# Reading an Antibody Interface on a DUF2188 Domain

## The surface and the starting binder

The surface covered here mixes exposed tryptophans with lysines and many acidic side chains, so a binder must satisfy charge and greasy area side by side. It belongs to a DUF2188 domain-containing protein from Telmatospirillum. The binder is an antibody Fv, with a heavy chain (HC) and a light chain (LC), each numbered sequentially along the chain shown. Structures and outcomes alike are computed: each trial reports a predicted change in binding, and nothing has been measured.

Target sequence: MPASDWKTITTDDYAADGISTVERAEFGRSTVDIFPCPQNKGKWKYVIDGKVWGWSDDRESAMRDAEVNGWDSEANTLYGRHMRP

Starting binder: VH: DVQLQESGPSLVKPSQTLSLTCSVTGDSTRRASWSWIRKFPGNRLEYMGFVALSGHAEYNPSLKSRISITRDTSKNQYYLDLNSVTTEDTATYYCANQQLDYWGQGTLVTVSA VL: DIVLTQSPATLSVTPGNSVSLSCRASQSVSNNLHWYQQKSHESPRLLIKYATELVSGIPSRFSGSGSGTDFTLSINSVETEDFGMYFCQQNYAFPATFGGGTKLEIK

Structure prediction before any mutation:
């Protein structure tokens, strides 16, 4: 199920990365942030529930990969574990 | 639970391509990204890269264009190809999920003439 | 790449005593530092994730602390099954990297 909207959020959660704004979306019980990765030029980092999860080549790929992994997060799978195929 | 098992040759000659398969079973196989890691003699671990469900892969720059990680979703199998191997590629190779909390048993690959 | 430096390289301990293993990162990894145990001929086993979160099924004698660049794995009252290699791993920046390991052995 796709997120209804990705939104630009101003936050200090990633101040150690030098990042002040992120793109944020919700997938079930998980909050996902994506932003250009300062440590890996040319890549985008995606963070799920405050935990670094992965990287992608561009913004659009990060959105797709982050959504897939957002649904597979601990918050989403822990509550639905016995109902998953 | 997730179960992972590596398979492939245990001996490869220099300059050849090392090809390994990771077979995955369990409730996380449909959406997961899968990684390859190797452990050299002397206990040094190196993260090699991953492949996402979409087919997108990211590789450790140390392996540059020598590495390819691919998937076959119909078989729940994930593949490592490492080209132009040398004796320095002798290691135990593991597959694991992207969060690195489920690991296969590992397979020792020796590169020797 | 982010370099993780583990110390000591080898730690000899009598069962029942407590130990601390150090991992230091070349730059901040926030809380994205994880600890593994690996015994001979086995795959790595995740003990602590995100610096302090004990993994389900891991004995409570294991604990993790630290953030940023300095991290510690503590084992309270070491048991004979705890001997083996311990690795830290960061997933803050790509590629993920591992420390050189600490060997925990019987004194």
């Amino acid at each position: 199920m796709p997120a209804s909207d990705w939104k630009t959020i101003t936050t200090d959660d990633y101040a150690a990365d030098g990042i002040s704004t992120v793109e944020r979306a919700e997938f079930g019980r998980s909050t996902v942030d994506i932003f250009p990765c300062p440590q890996n030029k040319g890549k985008w980092k995606y963070v799920i529930d405050g935990k670094v999860w992965g990287w992608s080549d561009d913004r659009e790929s990060a959105m797709r990969d982050a959504e897939v992994n957002g649904w597979d997060s601990e918050a989403n799978t822990l509550y639905g574990r016995h109902m998953r195929p | 639970d997730v179960q992972l098992q590596e398979s492939g040759p245990s001996l490869v000659k220099p300059s050849q391509t090392l090809s390994l398969t990771c077979s995955v079973t369990g409730d996380s196989t449909r959406r997961a990204s899968w990684s390859w890691i190797r452990k050299f003699p002397g206990n040094r671990l190196e993260y090699m890269g991953f492949v996402a469900l979409s087919g997108h892969a990211e590789y450790n720059p140390s392996l540059k264009s020598r590495i390819s990680i691919t998937r076959d979703t119909s078989k729940n199998q994930y593949y490592l190809d490492l080209n132009s191997v040398t004796t320095e590629d002798t290691a135990t190779y593991y597959c694991a999920n992207q969060q690195l909390d489920y690991w296969g048993q590992g397979t020792l690959v020796t590169v020797s003439a | 790449d982010i370099v993780l430096t583990q110390s000591p390289a080898t730690l000899s301990v009598t069962p029942g005593n407590s130990v601390s293993l150090s991992c230091r990162a070349s730059q901040s990894v926030s809380n994205n530092l994880h600890w593994y145990q690996q015994k001979s001929h086995e795959s790595p086993r995740l003990l602590i994730k995100y610096a302090t979160e004990l993994v389900s099924g891991i004995p409570s004698r294991f604990s993790g602390s630290g953030s940023g660049t300095d991290f510690t794995l503590s084992i309270n009252s070491v048991e004979t099954e705890d001997f083996g290699m311990y690795f830290c791993q960061q997933n803050y920046a790509f590629p993920a990297t591992f420390g050189g390991g600490t060997k925990l052995e019987i004194k």

The target's central strand, from Lys51 to Ser56, runs through the middle of the site. HC Gln98 and Gln99 meet Trp53 there, while LC Asn91 and Phe94 lie against Trp55. On one side, HC Ser54 hydrogen-bonds to target Asp65, and HC Glu58 forms a salt bridge with target Lys43. On the other, LC Lys49 pairs with target Glu74, LC Glu53 pairs with target Lys51, and LC Tyr92 reaches target Asp17. Each trial edits the current lead, the best design so far.

## Trial 1: LC N32S

LC N32S is predicted to strengthen binding to the target, by a large margin, and becomes the current lead. Residue 32 is in CDR-L1, where both the old Asn and the new Ser only graze target Val52. The swapped residue's own contacts therefore do not explain the gain. The visible change is nearby: LC Asn91 gives up its contact with target Trp55 and hydrogen-bonds to the backbone of Val52. The smaller Ser may favor that arrangement, though this is only an inference.

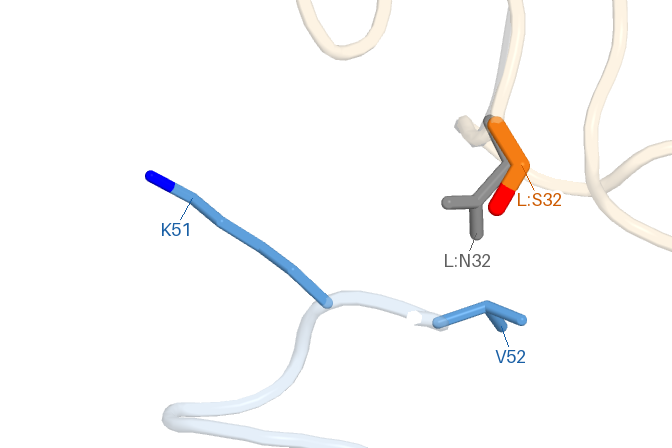
LC N32S beside target Lys51 and Val52, with the old side chain in gray, the new one in orange and the target's residues in blue. Only one of the repeated predictions is pictured each time, with dashes for its possible hydrogen bonds; the discussion ignores those that don't recur across predictions.

## Trial 2: HC H56D with LC Y92Q

The variant with HC H56D and LC Y92Q is annotated as affinity-lowering by the modelling, so the lead stays as it was. HC His56, in CDR-H2, hydrogen-bonds to target Asp57 and lies against it. Asp56 gains a hydrogen bond to target Ser61 but brings a negative charge close to Asp57 and Asp65. In CDR-L3, Gln92 keeps Tyr92's hydrogen bond to target Asp17 and its backbone bond to Lys45, but has no aromatic ring. Repulsion among the acids is a likely contributor, although the pair was not separated.

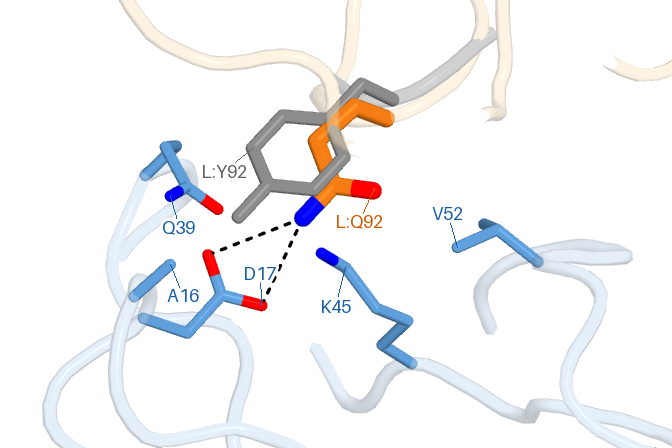
LC Y92Q beside target Ala16, Asp17, Gln39, Lys45 and Val52.

## Trial 3: HC H56N with HC E58Q

Modelling suggests that, upon HC H56N and HC E58Q, the binder gains affinity for the target, and the pair is carried forward. Both positions are in CDR-H2. Asn56 replaces the His56 contacts with hydrogen bonds to target Asp65 and the backbone of Trp55, and it also touches Ser56. Glu58 had a salt bridge with target Lys43 but sat close to the like charge of Asp57. Gln58 hydrogen-bonds to both residues and lies against Trp55 and Ser56. Neutral amides probably suit this mixed-charge patch, though the two swaps cannot be credited separately.

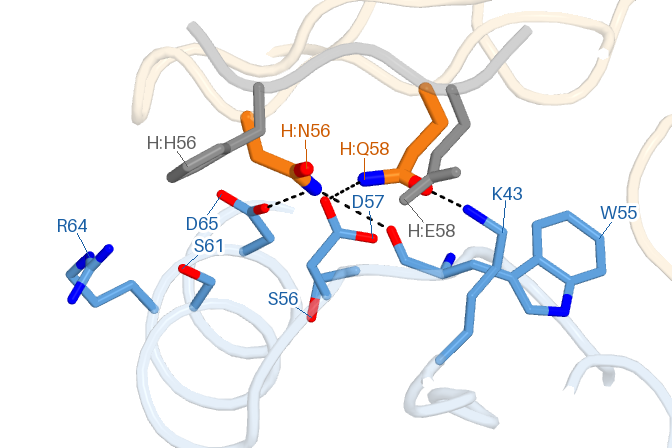
HC H56N and HC E58Q beside target Lys43, Trp55, Ser56, Asp57, Ser61, Arg64 and Asp65.

## Trial 4: HC S54N with HC Q99L

Bearing the HC S54N and HC Q99L substitutions, the binder is predicted to bind the target less strongly, and the lead is kept. In CDR-H2, Ser54 hydrogen-bonds to target Asp65, whereas Asn54 only skims Ser61, Arg64 and Asp65. In CDR-H3, Gln99 both hydrogen-bonds to target Trp53 and rests against it; Leu99 keeps only the second contact. HC Asn56 also loses its bond to the backbone of Trp55. The shared theme is lost polar contact, but which swap matters more is unknown.

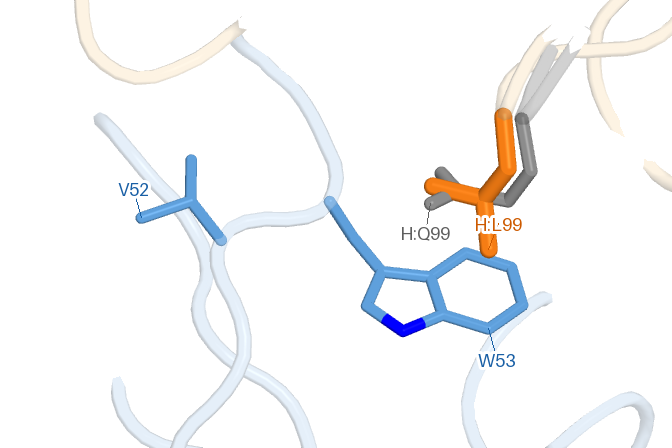
HC Q99L beside target Val52 and Trp53.

## Trial 5: HC S33G with HC A57T

Scored: HC S33G and HC A57T. Verdict: a predicted gain, and both swaps join the lead. Ser33, in CDR-H1, merely grazes target Asn69, and Gly33 has no lasting contact. In CDR-H2, Ala57 touches nothing on the target, while Thr57 comes lightly near Asp57. Elsewhere, LC Phe94 settles against target Lys43, but HC Phe50 leaves Trp55 and HC Gln58 leaves Ser56. These mixed changes do not explain the improvement.

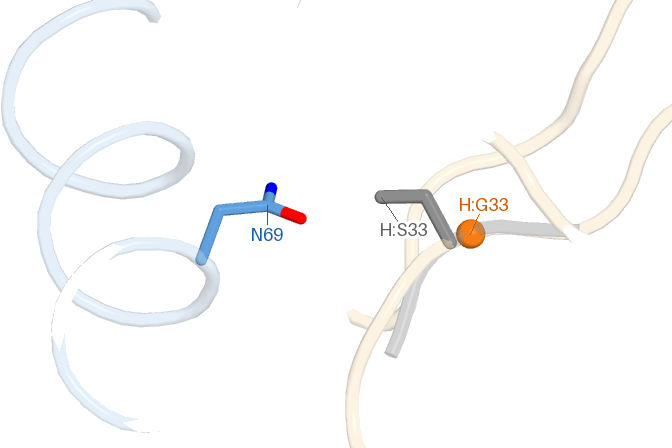
HC S33G beside target Asn69.

## Trial 6: LC S32T with LC Y92W

LC S32T and LC Y92W in the binder, when compared with the current lead, produce looser predicted binding, and neither is kept. Thr32 lies more fully against target Val52 than Ser32 does. Trp92 covers Ala16 as well as Tyr92's neighbors Asp17, Gln39 and Val52, and the backbone bond to Lys45 survives. What disappears is the side-chain hydrogen bond to Asp17. HC Gln99 also loses its bond to Trp53. Extra hydrophobic area apparently does not repay the lost polar contacts, though the swaps were tested together.

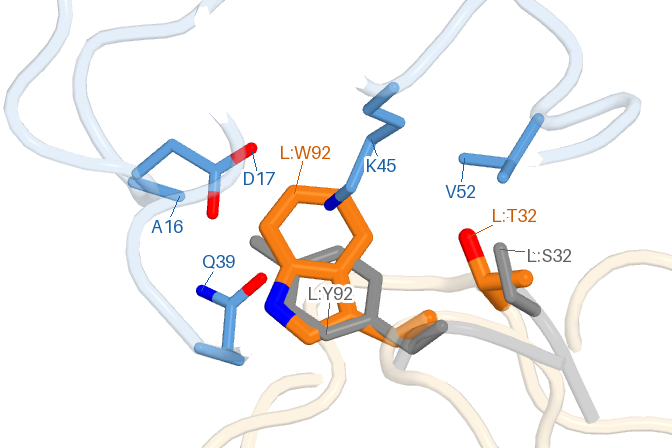
LC S32T and LC Y92W beside target Ala16, Asp17, Gln39, Lys45 and Val52.

## Trial 7: LC N31K with LC L54S

LC N31K and LC L54S are predicted to leave binding to the target unchanged, and the lead stands. Residue 31 is in CDR-L1 and residue 54 in CDR-L2. Neither makes a lasting target contact before or after its swap, which fits the flat result.

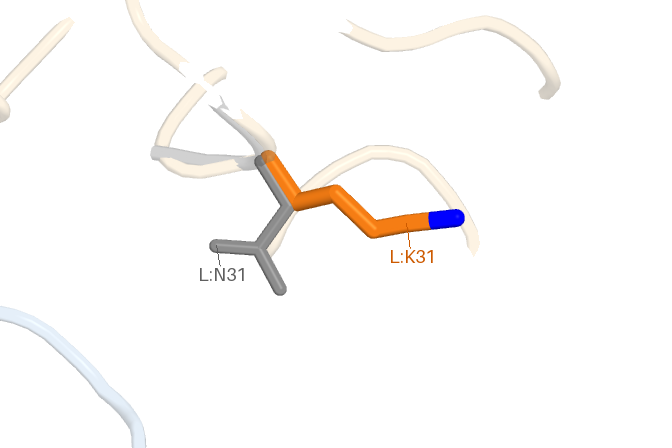
LC N31K, with no target residue close enough to be drawn.

## Trial 8: HC Q98Y with LC Y50I

The variant with HC Q98Y and LC Y50I is annotated as affinity-lowering, with a large predicted drop, and is set aside. In CDR-H3, Gln98 hydrogen-bonds to target Tyr46 and to the backbone of Trp53. Tyr98 keeps the first bond and lies against Tyr46, Trp53, Gly54 and Asn69, but loses the second. In CDR-L2, Ile50 still covers target Lys51 but cannot replace Tyr50's hydrogen bond to the backbone of Val52. The salt bridge from LC Glu53 to Lys51 also goes. Lost polar bonds probably outweigh the added aromatic contact, with the blame unassigned between the swaps.

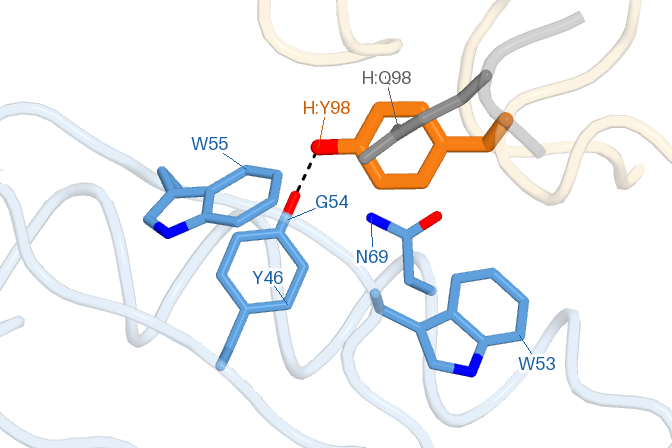
HC Q98Y beside target Tyr46, Trp53, Gly54, Trp55 and Asn69.

## Trial 9: HC Q99V with LC A93Y

Modelling suggests that, upon HC Q99V and LC A93Y, the binder loses affinity for the target, so the lead is unchanged. Val99 still rests against target Trp53, but the hydrogen bond made by Gln99 is gone. In CDR-L3, Tyr93 touches target Gln39 just as Ala93 does, despite its larger size. Nearby, LC Tyr92 leaves Gln39 and LC Phe94 leaves Lys43. The missing polar bond at 99 is one plausible cause; disturbance around Tyr93 is another.

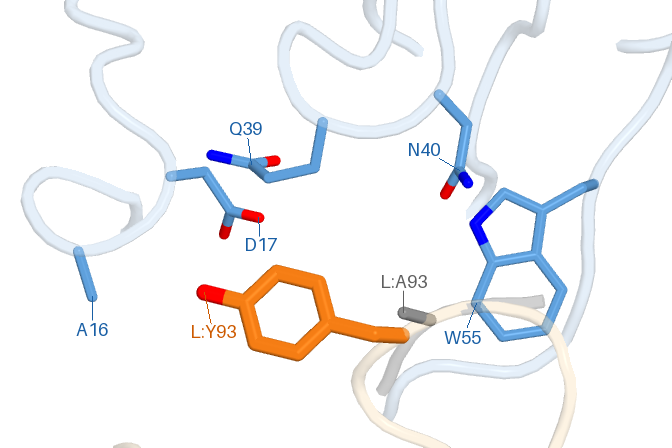
LC A93Y beside target Ala16, Asp17, Gln39, Asn40 and Trp55.

## Trial 10: HC D101E with LC L54S

Bearing the HC D101E and LC L54S substitutions, the binder is predicted to bind the target with unchanged strength, and the lead remains. HC Asp101, in CDR-H3, has no lasting target contact; the longer Glu101 comes near the like charge of target Glu74. LC residue 54 is again out of contact with either side chain. The new acidic neighbor carries no visible penalty here.

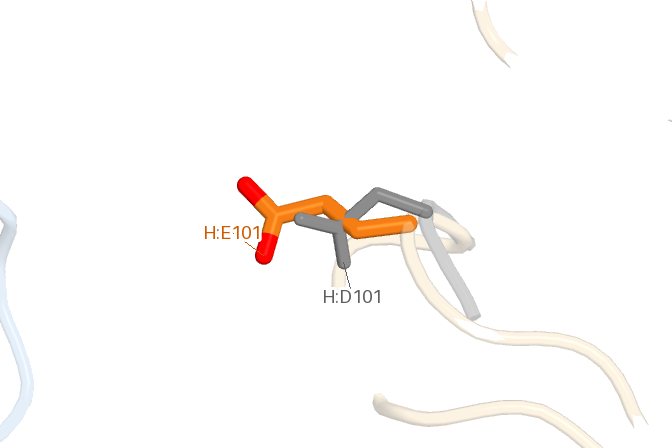
HC D101E, with no target residue close enough to be drawn.

## Trial 11: HC L53N with LC Y92R

Scored: HC L53N and LC Y92R. Verdict: a predicted loss, and the lead is retained. HC Leu53, in CDR-H2, lightly touches target Val68, and Asn53 gives that up. LC Arg92 exchanges Tyr92's hydrogen bond to target Asp17 for a salt bridge, yet it sits near the like charge of Lys45 and no longer covers Val52. The backbone bond to Lys45 remains. A new salt bridge evidently does not rescue the pair, perhaps because the aromatic contact is lost.

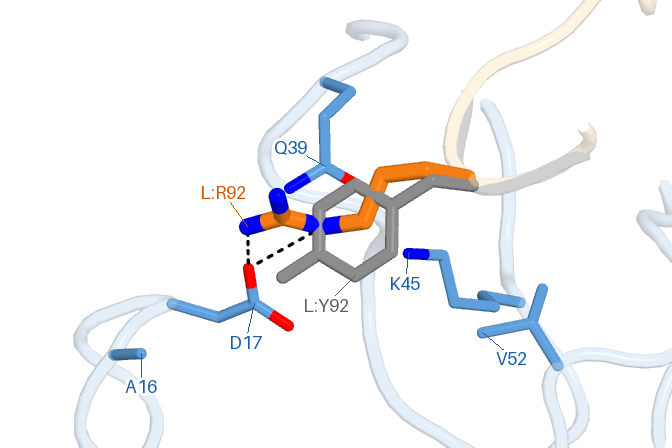
LC Y92R beside target Ala16, Asp17, Gln39, Lys45 and Val52.

## Trial 12: LC A96P

LC A96P in the binder, when compared with the current lead, produces equivalent predicted binding and is not carried forward. Ala96, in CDR-L3, makes no lasting target contact, whereas Pro96 rests against target Trp55. Tested alone, this swap shows that an added contact need not bring a predicted benefit.

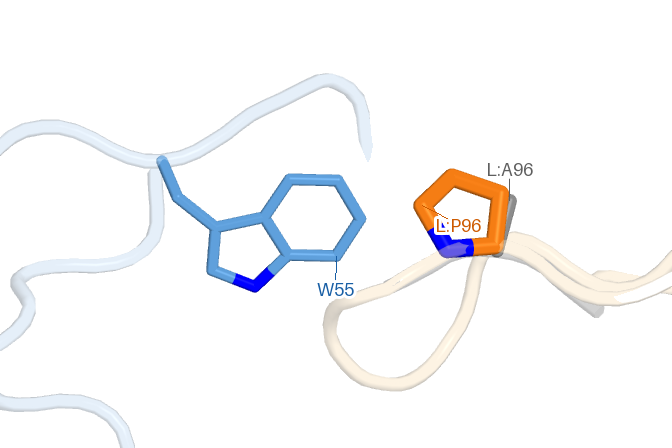
LC A96P beside target Trp55.

## Trial 13: LC N91Y with LC Y92I

LC N91Y and LC Y92I are predicted to weaken binding to the target, and the lead stays. Tyr91 lies against target Val52 and Trp55 but loses Asn91's hydrogen bond to the Val52 backbone. Ile92 keeps contact with Gln39 and the backbone bond to Lys45, but loses Asp17. The binder also shifts on the surface: HC Leu53 gains contact with Val68 and Asp72, while the salt bridge from LC Lys49 to Glu74 breaks. Losing polar partners is a reasonable explanation, but the shift prevents a clean assignment.

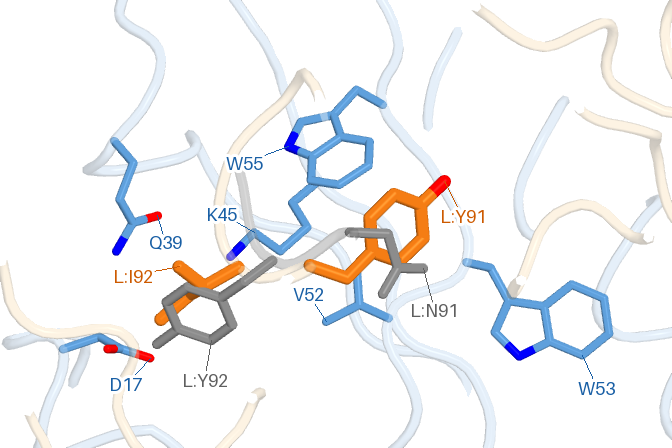
LC N91Y and LC Y92I beside target Asp17, Gln39, Lys45, Val52, Trp53 and Trp55.

## Trial 14: HC A32S with HC S54K

The variant with HC A32S and HC S54K is annotated as affinity-lowering, again with a large predicted drop, and is not kept. HC Ala32, in CDR-H1, grazes target Asn69 and Asp72; Ser32 has no lasting contact. Ser54 lies against target Arg64 and hydrogen-bonds to Asp65, but Lys54 only skims Asp65 and Val68. Despite its positive charge, the lysine forms no salt bridge with Asp65. The lost Ser54 contacts may account for much of the drop, but the swaps were not separated.

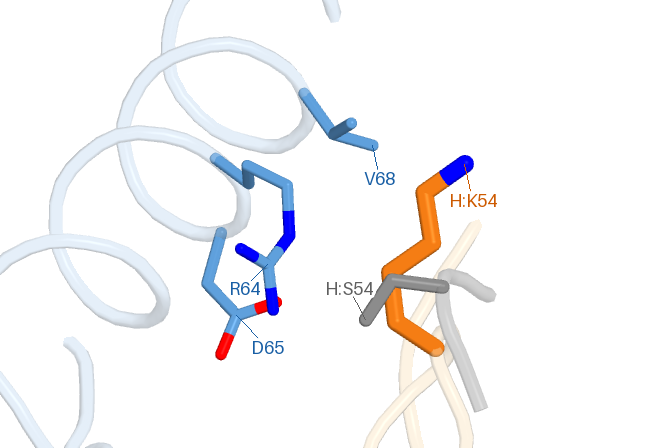
HC S54K beside target Arg64, Asp65 and Val68.

## Trial 15: HC A32S with HC Q98N

Modelling suggests that, upon HC A32S and HC Q98N, the binder loses affinity for the target, and the lead is unchanged. This time Ser32 makes a backbone hydrogen bond to target Asp72. Asn98, however, loses both of Gln98's hydrogen bonds, to Tyr46 and to the backbone of Trp53, and HC Gln99 loses its bond to Trp53 as well. Asn carries the same amide as Gln on a shorter side chain, so lost reach is a likely reason.

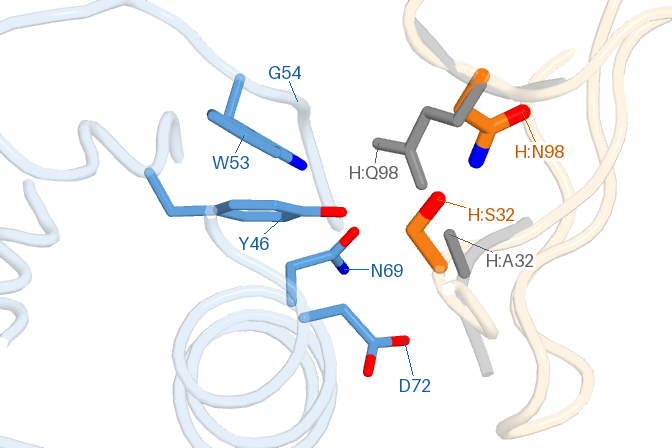
HC A32S and HC Q98N beside target Tyr46, Trp53, Gly54, Asn69 and Asp72.

## The overall best design

The overall best is the lead set in trial 5. It carries LC N32S with HC S33G, H56N, A57T and E58Q, and its predicted gain over the starting binder is large.

Final binder: VH: DVQLQESGPSLVKPSQTLSLTCSVTGDSTRRAGWSWIRKFPGNRLEYMGFVALSGNTQYNPSLKSRISITRDTSKNQYYLDLNSVTTEDTATYYCANQQLDYWGQGTLVTVSA VL: DIVLTQSPATLSVTPGNSVSLSCRASQSVSNSLHWYQQKSHESPRLLIKYATELVSGIPSRFSGSGSGTDFTLSINSVETEDFGMYFCQQNYAFPATFGGGTKLEIK

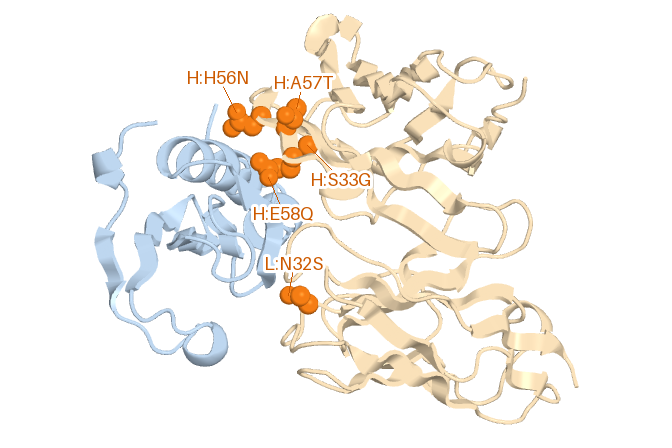
The whole final complex, with the target in pale blue, the binder in pale orange, and side chains that differ from the start as orange spheres.

## What this target wants from a binder

The predictions favor polar side chains that also cover the target's strand. At HC 98 and 99, Gln serves Tyr46 and Trp53; Tyr or Asn at 98, and Leu or Val at 99, all appear in weaker pairs. At HC 54, small Ser suits Asp65 and Arg64 better than Asn or Lys appears to. At HC 56 and 58, the neutral amides Asn and Gln fit the patch around Lys43, Asp57 and Asp65, where another acid at 56 is best avoided.

On the light chain, Tyr92 combines an aromatic ring with a hydrogen bond to Asp17. Gln, Trp, Arg and Ile each lack at least one of these, and each appears in a weaker pair. Tyr50 and Asn91 are worth keeping for their bonds to the Val52 backbone, as are Lys49 and Glu53 for their salt bridges. Ser at LC 32 has the clearest support, since that swap was made alone, though its mechanism is uncertain. LC 54 tolerates change, and so does LC 96, at least to Pro.

Most of these lessons rest on paired swaps, so they are guides rather than proofs. The broad caution is to avoid trading a hydrogen bond for bulk, or placing a charge beside its like.